Substitutions in a minibinder against an IS200-like transposase protein

The target is a transposase IS200-like domain-containing protein from Ignavibacteria, possibly a single domain of it.

Target sequence: MKQRKSPRLKEYDYSIPNYYFVTICAEGQQNLFGKIAGEKVELNNKGKAVKDCLLEIKDHFTNIEIGEYVIMPNHFHAIIILSGYVGLRSPQPIINTQPDNNIDQLNENDQSGITTKHFSLSQIIAYFKYQSTKRINAGSNIKEKIWQRSFYDRIIRNERELYNIRRYIRSNPLKKHFDIIENLEI

The site centres on a target helix bearing Ala126, Tyr127, Tyr130 and Lys134. Flanking target loops supply Leu88 and Pro91, and the charged Lys143, Glu144, Lys145 and Arg149. The binder, a 67-residue minibinder, meets this surface mainly with its first two helices.

Starting design: MTKEEFNKYRAKRAKEMLKDIDEIPDMADEAILYMELYVNIAEHYGWEDVAADAKDNLEELKRKAAQ

The two are predicted to dock like this:
Amino acid sequence: MKQRKSPRLKEYDYSIPNYYFVTICAEGQQNLFGKIAGEKVELNNKGKAVKDCLLEIKDHFTNIEIGEYVIMPNHFHAIIILSGYVGLRSPQPIINTQPDNNIDQLNENDQSGITTKHFSLSQIIAYFKYQSTKRINAGSNIKEKIWQRSFYDRIIRNERELYNIRRYIRSNPLKKHFDIIENLEI
Amino acid sequence: MTKEEFNKYRAKRAKEMLKDIDEIPDMADEAILYMELYVNIAEHYGWEDVAADAKDNLEELKRKAAQ
Repeated sequence: MKQRKSPRLKEYDYSIPNYYFVTICAEGQQNLFGKIAGEKVELNNKGKAVKDCLLEIKDHFTNIEIGEYVIMPNHFHAIIILSGYVGLRSPQPIINTQPDNNIDQLNENDQSGITTKHFSLSQIIAYFKYQSTKRINAGSNIKEKIWQRSFYDRIIRNERELYNIRRYIRSNPLKKHFDIIENLEI
Repeated sequence: MTKEEFNKYRAKRAKEMLKDIDEIPDMADEAILYMELYVNIAEHYGWEDVAADAKDNLEELKRKAAQ
């Protein structure tokens, strides 16, 4: 299943708190991250780095959570949840065990009246792509491009869509279970 | 985090990004979008001097990407 290159909706503000379904493909659709073994994906070291970087997003940003996800050999799907306007967490997220109240101010809808420029979905994905690429290439003498340019996204608008997308994510290794979400065909 | 902590982190990341886009293929678009985060944060807090420095970093990244 191939990711279609789909631009963001031009008139939608992707910094708005919402549930977003994203698909990000490996460069050249190469099986960089692992292989299908039976009904599971067996991740290699690159796939494990992708998983770690994905789960670490919430350690760098406020008001963001990672929902259901799957890392396939040549792409991944994830539900990215913006529970408020996204701000930056502590520069040393591992050391700071307390929520930073100053960072929570970035999550206020009032925008402080300064600008409406918030962290958009594209900026969060760029952070993820940057970090995962750097981590995968660490210790390698030959540096490689990891990700295809851009990504596919879909705004999850209601609980029925969320349920269907979760089912799609859970069954993606099997590839044959769902035709429910045709615009998410990869 | 404080203004000073943020500015130190911004400077460190910008230096790393400039090196990384020379060494890792086709990484400039991601670095540029990521550096825009620092501009947005500095502008949100009204840190005009930090925002100016972040914008300088962003322009340098763009120049290297155009090479």

Nothing here is measured in a laboratory: both structures and outcomes are computed. Each mutant is made from and compared with the reference, the best design so far. All substitutions are in the binder.

1. Problem: How does the mutant with phenylalanine in place of Tyr9 compare with the reference in affinity? Solution: It is predicted to match the reference closely, and is not kept. Tyr9, in the first helix, rests against target Pro91. Phenylalanine, lacking the hydroxyl, finds no lasting partner, and binder Met1 also leaves that proline. These contacts appear to contribute little.

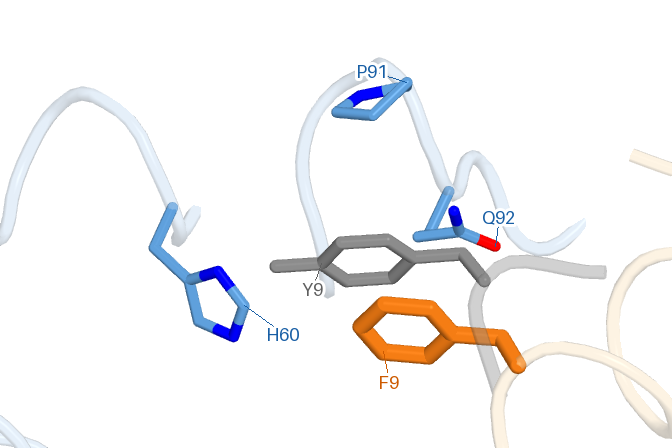
Phenylalanine (orange) in place of Tyr9 (gray), with target His60, Pro91 and Gln92 in blue. Here and below, any dashes link polar atoms that lie close in one sampled model; a bond that most other predictions lack is treated as absent in the text.

2. Problem: Would valine in place of Ile24 mature affinity? Solution: No, it is predicted to erode affinity. Ile24, in the loop between the helices, lies against target Thr133 and Lys143. Valine is one carbon shorter and may fill that space less well, though the mutant cannot be placed reliably on the target.

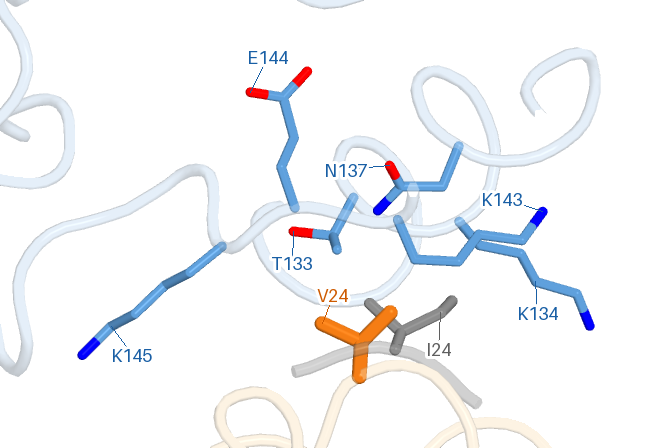
Valine in place of Ile24, with target Thr133, Asn137 and Lys143.

3. Problem: Can I order tyrosine in place of Pro25 without worrying about losing binding? Solution: No, predicted binding drops sharply. Pro25 opens the second helix and touches target Lys143 and Glu144. The mutant has no trustworthy docking arrangement. Proline restricts the backbone, so it may set a turn that tyrosine cannot hold.

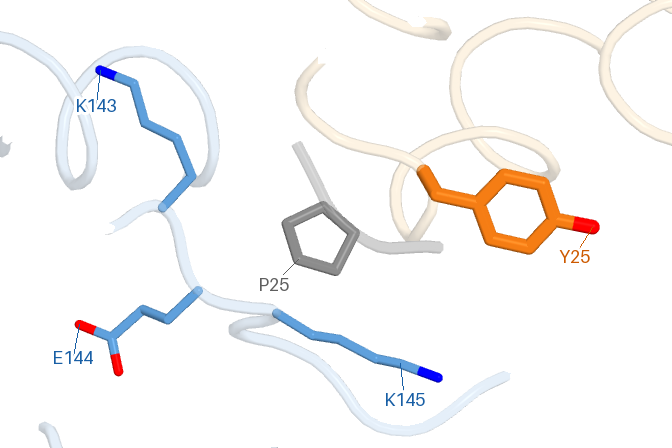
Tyrosine in place of Pro25, overlaid on the reference pose, with target Lys143, Glu144 and Lys145.

4. Problem: Is arginine in place of Tyr9, with aspartate in place of Glu36, affinity-enhancing, affinity-reducing or neutral? Solution: Neutral, by prediction, so the reference stands. Arg9 gives up target Pro91 and only grazes target His60. In the second helix, the shorter Asp36 turns a glancing contact with target Gln123 into a hydrogen bond, while binder Asp20 loses its packing against target Lys134. Gains and losses may cancel.

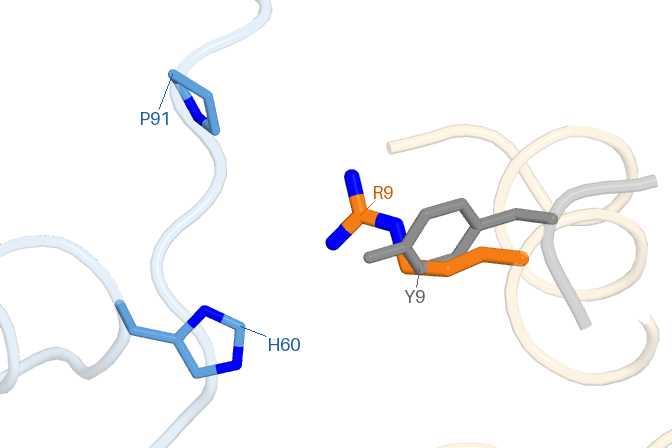
Arginine in place of Tyr9, with target His60 and Pro91.

5. Problem: Does tyrosine in place of Phe6 make the binder stick better? Solution: No, modelled binding stays roughly where it was, and the mutant is set aside. Phe6, in the first helix, only brushes target Leu88, and tyrosine holds no steady contact. Binder Glu30 gains a contact with target Ala126, to no evident benefit.

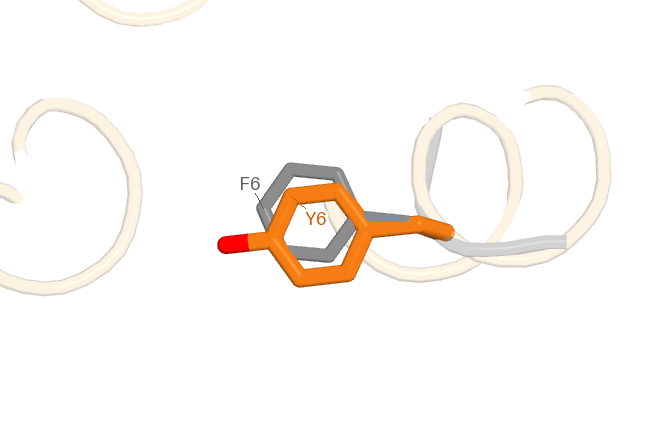
Tyrosine in place of Phe6, with the reference binder overlaid on the mutant's pose.

6. Problem: What happens to binding with leucine in place of Met17 and aspartate in place of Tyr45? Solution: It is expected to go down. Met17, in the first helix, leans on target Tyr130, and Tyr45, in the second, on target Leu106. Branched leucine may fit the ring poorly, or aspartate may dislike a greasy neighbour. The mutant's placement is uncertain, and neither substitution can be singled out.

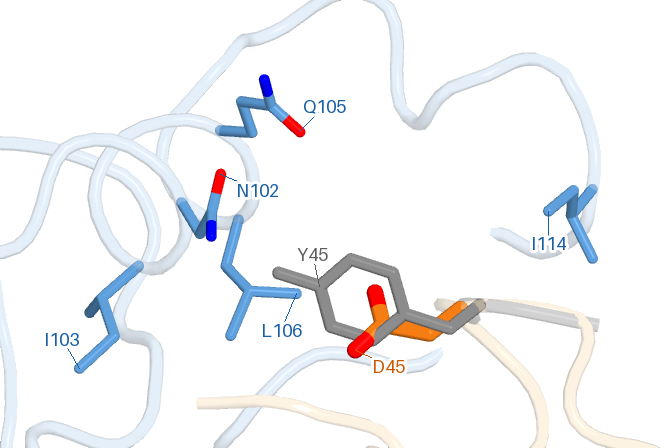
Aspartate in place of Tyr45, overlaid on the reference pose, with target Ile103, Leu106 and Ile114.

7. Problem: How does phenylalanine in place of Met35, with tryptophan in place of Glu43, compare with the reference? Solution: It is predicted to outperform the reference, and replaces it. Both positions lie in the second helix. Position 35 has no stable target contact before or after, and Trp43 forfeits a salt bridge to target Lys117 without finding another partner. Elsewhere, binder Tyr34 gains a hydrogen bond to target His60, and binder Glu30 meets target Ala126. The benefit may be indirect, through the binder's own packing, and cannot be assigned to either substitution.

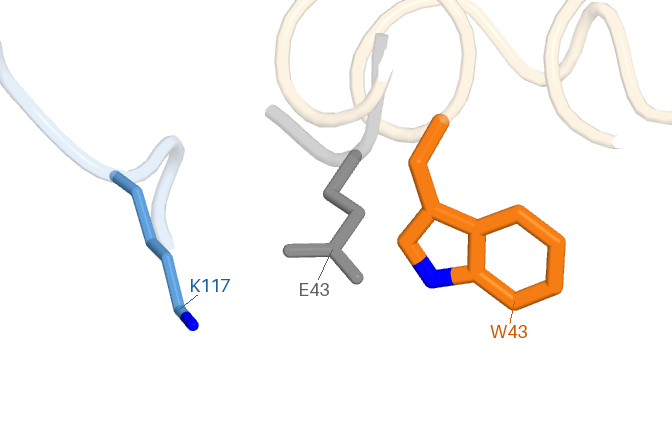
Tryptophan in place of Glu43, with target Lys117.

8. Problem: Would lysine in place of Met17, with glutamate in place of Asp20, mature affinity? Solution: No, computed affinity erodes severely. Both original first-helix residues press against target Tyr130. Asp20 also hydrogen-bonds to it and forms a salt bridge with target Lys134. No dependable pose emerges, but lysine plausibly brings an unwelcome positive charge near target Lys134, and the longer glutamate may spoil the hydrogen bond.

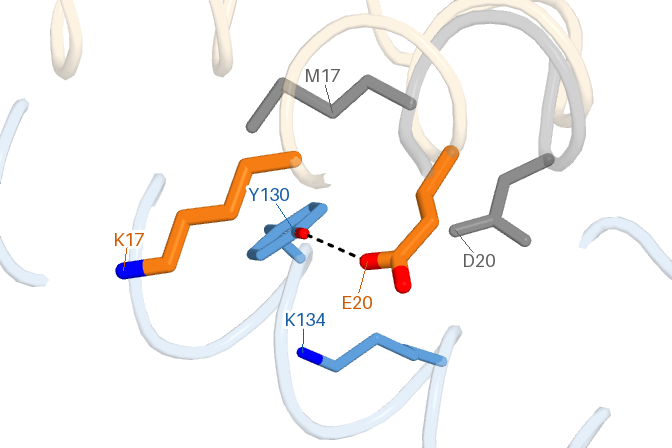
Lysine in place of Met17 and glutamate in place of Asp20, with target Tyr130 and Lys134.

9. Problem: Can I order aspartate in place of Asn7, with phenylalanine in place of Met17, without risking binding? Solution: No, predicted binding falls steeply. Position 7, in the first helix, has no steady target partner either way. Phe17 still reaches target Tyr130, but the binder shifts: its Ala31 and Tyr34 leave that ring, and its Asp20 loses packing against target Lys134. Binder Ile24 gains target Thr133. Bulky phenylalanine may crowd its neighbours away, although Asp7 could share the blame.

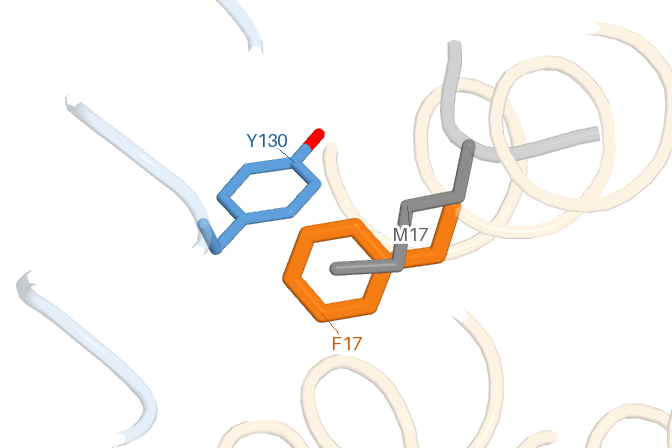
Phenylalanine in place of Met17, with target Tyr130.

10. Problem: Is glutamine in place of Asp26, with aspartate in place of Leu33, affinity-enhancing, affinity-reducing or neutral? Solution: It is predicted to be neutral, and is not kept. In the second helix, Asp26 forms salt bridges with target Lys145 and Arg149, whereas Gln26 hydrogen-bonds to the backbone of target Lys143. Leu33 covers target Ser122, Gln123 and Ala126, whereas Asp33 pairs with target Arg149. The pose moves, and binder Asp29 pairs with target Lys145. Both basic residues thus find new acidic partners, which may offset the lost packing.

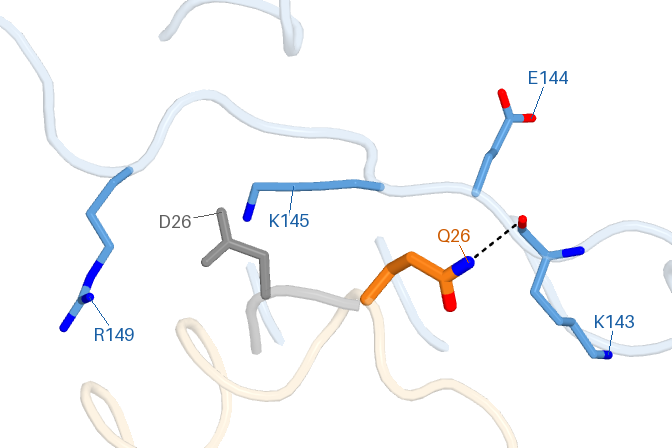
Glutamine in place of Asp26, with target Lys143, Glu144, Lys145 and Arg149.

11. Problem: Does glutamine in place of His44 make the binder stick better? Solution: No, modelled binding is about the same, and the reference stands. His44, late in the second helix, rests on target Thr116, while glutamine skims target Lys117 in a shifted pose. The histidine's contact seems dispensable.

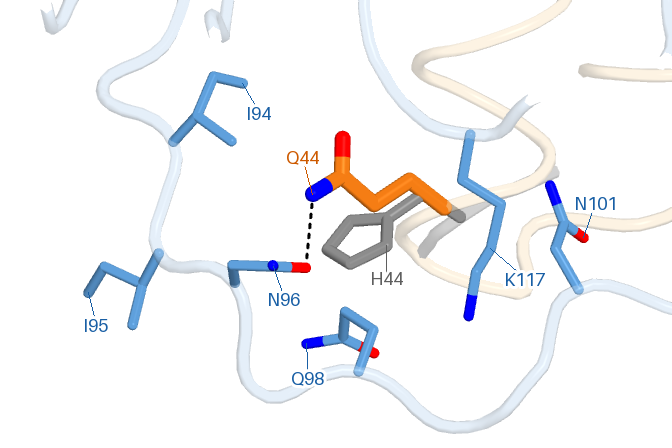
Glutamine in place of His44, with the reference binder overlaid on the mutant's pose and target Ile94, Asn96 and Lys117.

12. Problem: What happens to binding with threonine in place of both Met1 and Tyr38? Solution: It is expected to go down a long way. Met1, at the binder's tip, lies against target Ser90 and Pro91, and Tyr38, in the second helix, just reaches target Leu88. No reliable complex is obtained, and these modest contacts hardly explain so large a loss. Small, polar threonine might weaken the helix or its packing.

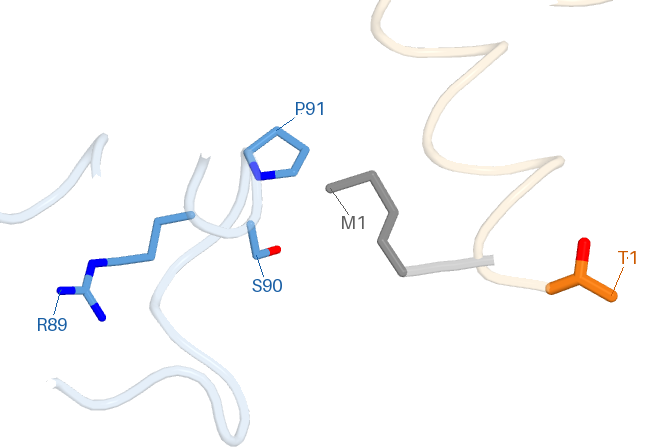
Threonine in place of Met1, overlaid on the reference pose, with target Arg89, Ser90 and Pro91.

13. Problem: How does aspartate in place of Pro25 compare with the reference? Solution: Its predicted affinity falls far short. The proline touching target Lys143 and Glu144 is removed, and again the binder cannot be placed with confidence. Since an aromatic and a small acid both fail here, loss of proline's shape and rigidity is the likelier common cause.

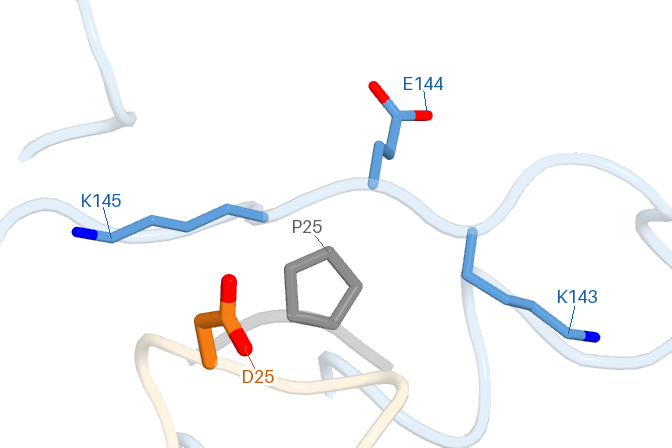
Aspartate in place of Pro25, overlaid on the reference pose, with target Lys143, Glu144 and Lys145.

14. Problem: Would histidine in place of Tyr34 mature affinity? Solution: No, it erodes predicted affinity. Tyr34, midway along the second helix, nestles among target His60, Tyr127 and Tyr130 and hydrogen-bonds to the first. Histidine retains only target Tyr127, probably because it is too short to span the group. Binder Arg13 moves from target Lys134 to a hydrogen bond with target Gln131, and binder His44 leaves target Thr116.

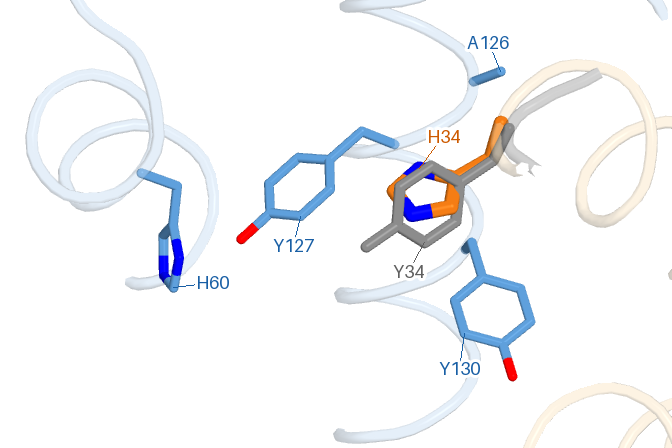
Histidine in place of Tyr34, with target His60, Ala126, Tyr127 and Tyr130.

15. Problem: Can I order isoleucine in place of Arg13, with leucine in place of Ile24, without risking binding? Solution: Yes, binding is predicted to improve greatly, and this becomes the reference. Arg13, in the first helix, holds a positive charge near target Lys134. Isoleucine has no steady contact but presumably relieves that repulsion. In the loop, Ile24 touches target Asn137 and Lys143, whereas Leu24 touches target Lys143 and Glu144. As the pose shifts, binder Glu23 reaches target Lys143, binder Pro25 loses its contacts with that loop, and binder Asp26 loses its salt bridge to target Lys145. Either substitution, or both, could supply the gain.

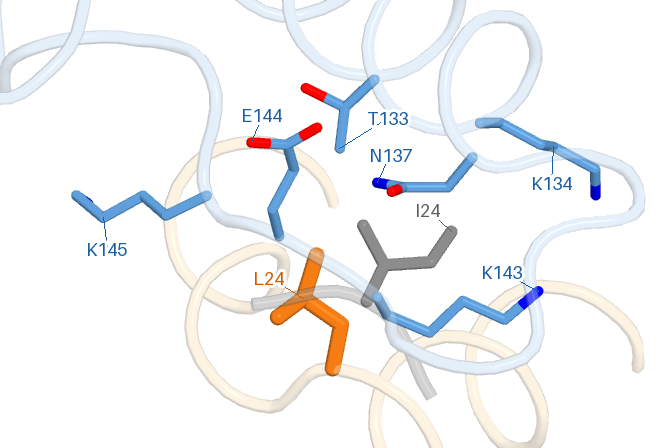
Leucine in place of Ile24, with target Asn137, Lys143 and Glu144.

16. Problem: Is isoleucine in place of Tyr38 affinity-enhancing, affinity-reducing or neutral? Solution: Affinity-enhancing, by prediction, and it is carried forward. Tyr38 lies on target Leu88, while isoleucine has no lasting target contact. The binder resettles, bringing its Phe6 onto target Leu88, its Tyr9 from target Pro91 to His60, and its Ile13 onto target Tyr130, though its Ile41 leaves target Phe119. A smaller hydrophobic side chain may let the first helix sit closer.

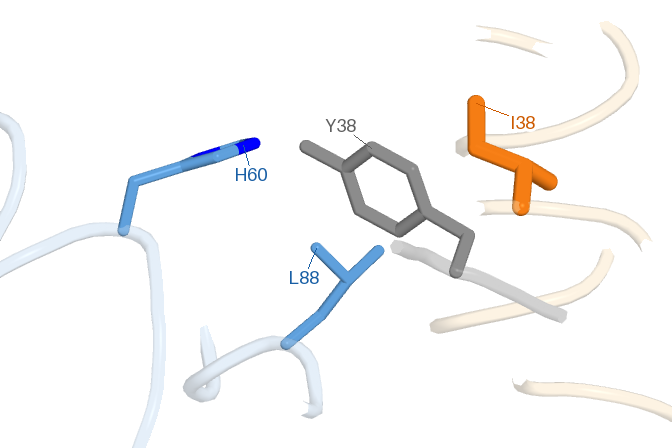
Isoleucine in place of Tyr38, with target His60 and Leu88.

Mutant 16 is the best overall, with predicted binding far better than the starting design's. It carries isoleucine in place of Arg13 and Tyr38, leucine in place of Ile24, phenylalanine in place of Met35 and tryptophan in place of Glu43.

Final design: MTKEEFNKYRAKIAKEMLKDIDELPDMADEAILYFELIVNIAWHYGWEDVAADAKDNLEELKRKAAQ

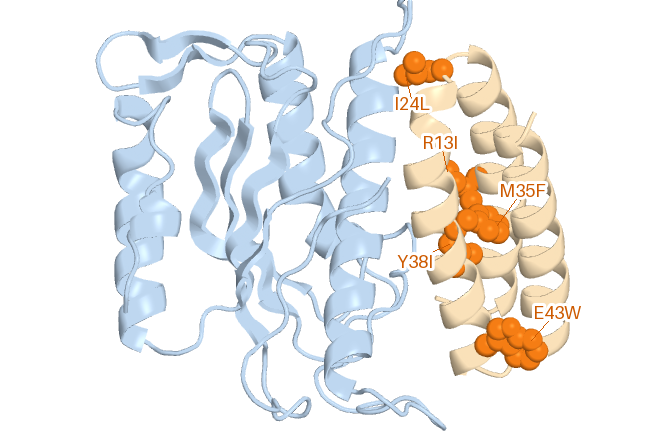
The final complex, with the target pale blue, the binder pale orange and the substituted side chains as orange spheres.

The predictions favor surrounding target Tyr130 with nonpolar side chains, here binder Ile13, Met17, Met27 and Ala31, while binder Asp20 hydrogen-bonds to it. They favor tyrosine at binder position 34, reaching target His60 and Tyr127, and acids facing the target's basic residues: binder Glu16 and Asp20 at target Lys134, and binder Asp29 at target Arg149. The preferred design also keeps proline at 25, with leucine at 24 and isoleucine at 38, while positions 6, 9 and 44 tolerate the substitutions tried.

The predictions disfavor replacing binder Pro25, shortening position 24 to valine or putting histidine at 34. Paired substitutions suggest, less firmly, keeping binder Met17 and avoiding positive charge near target Lys134.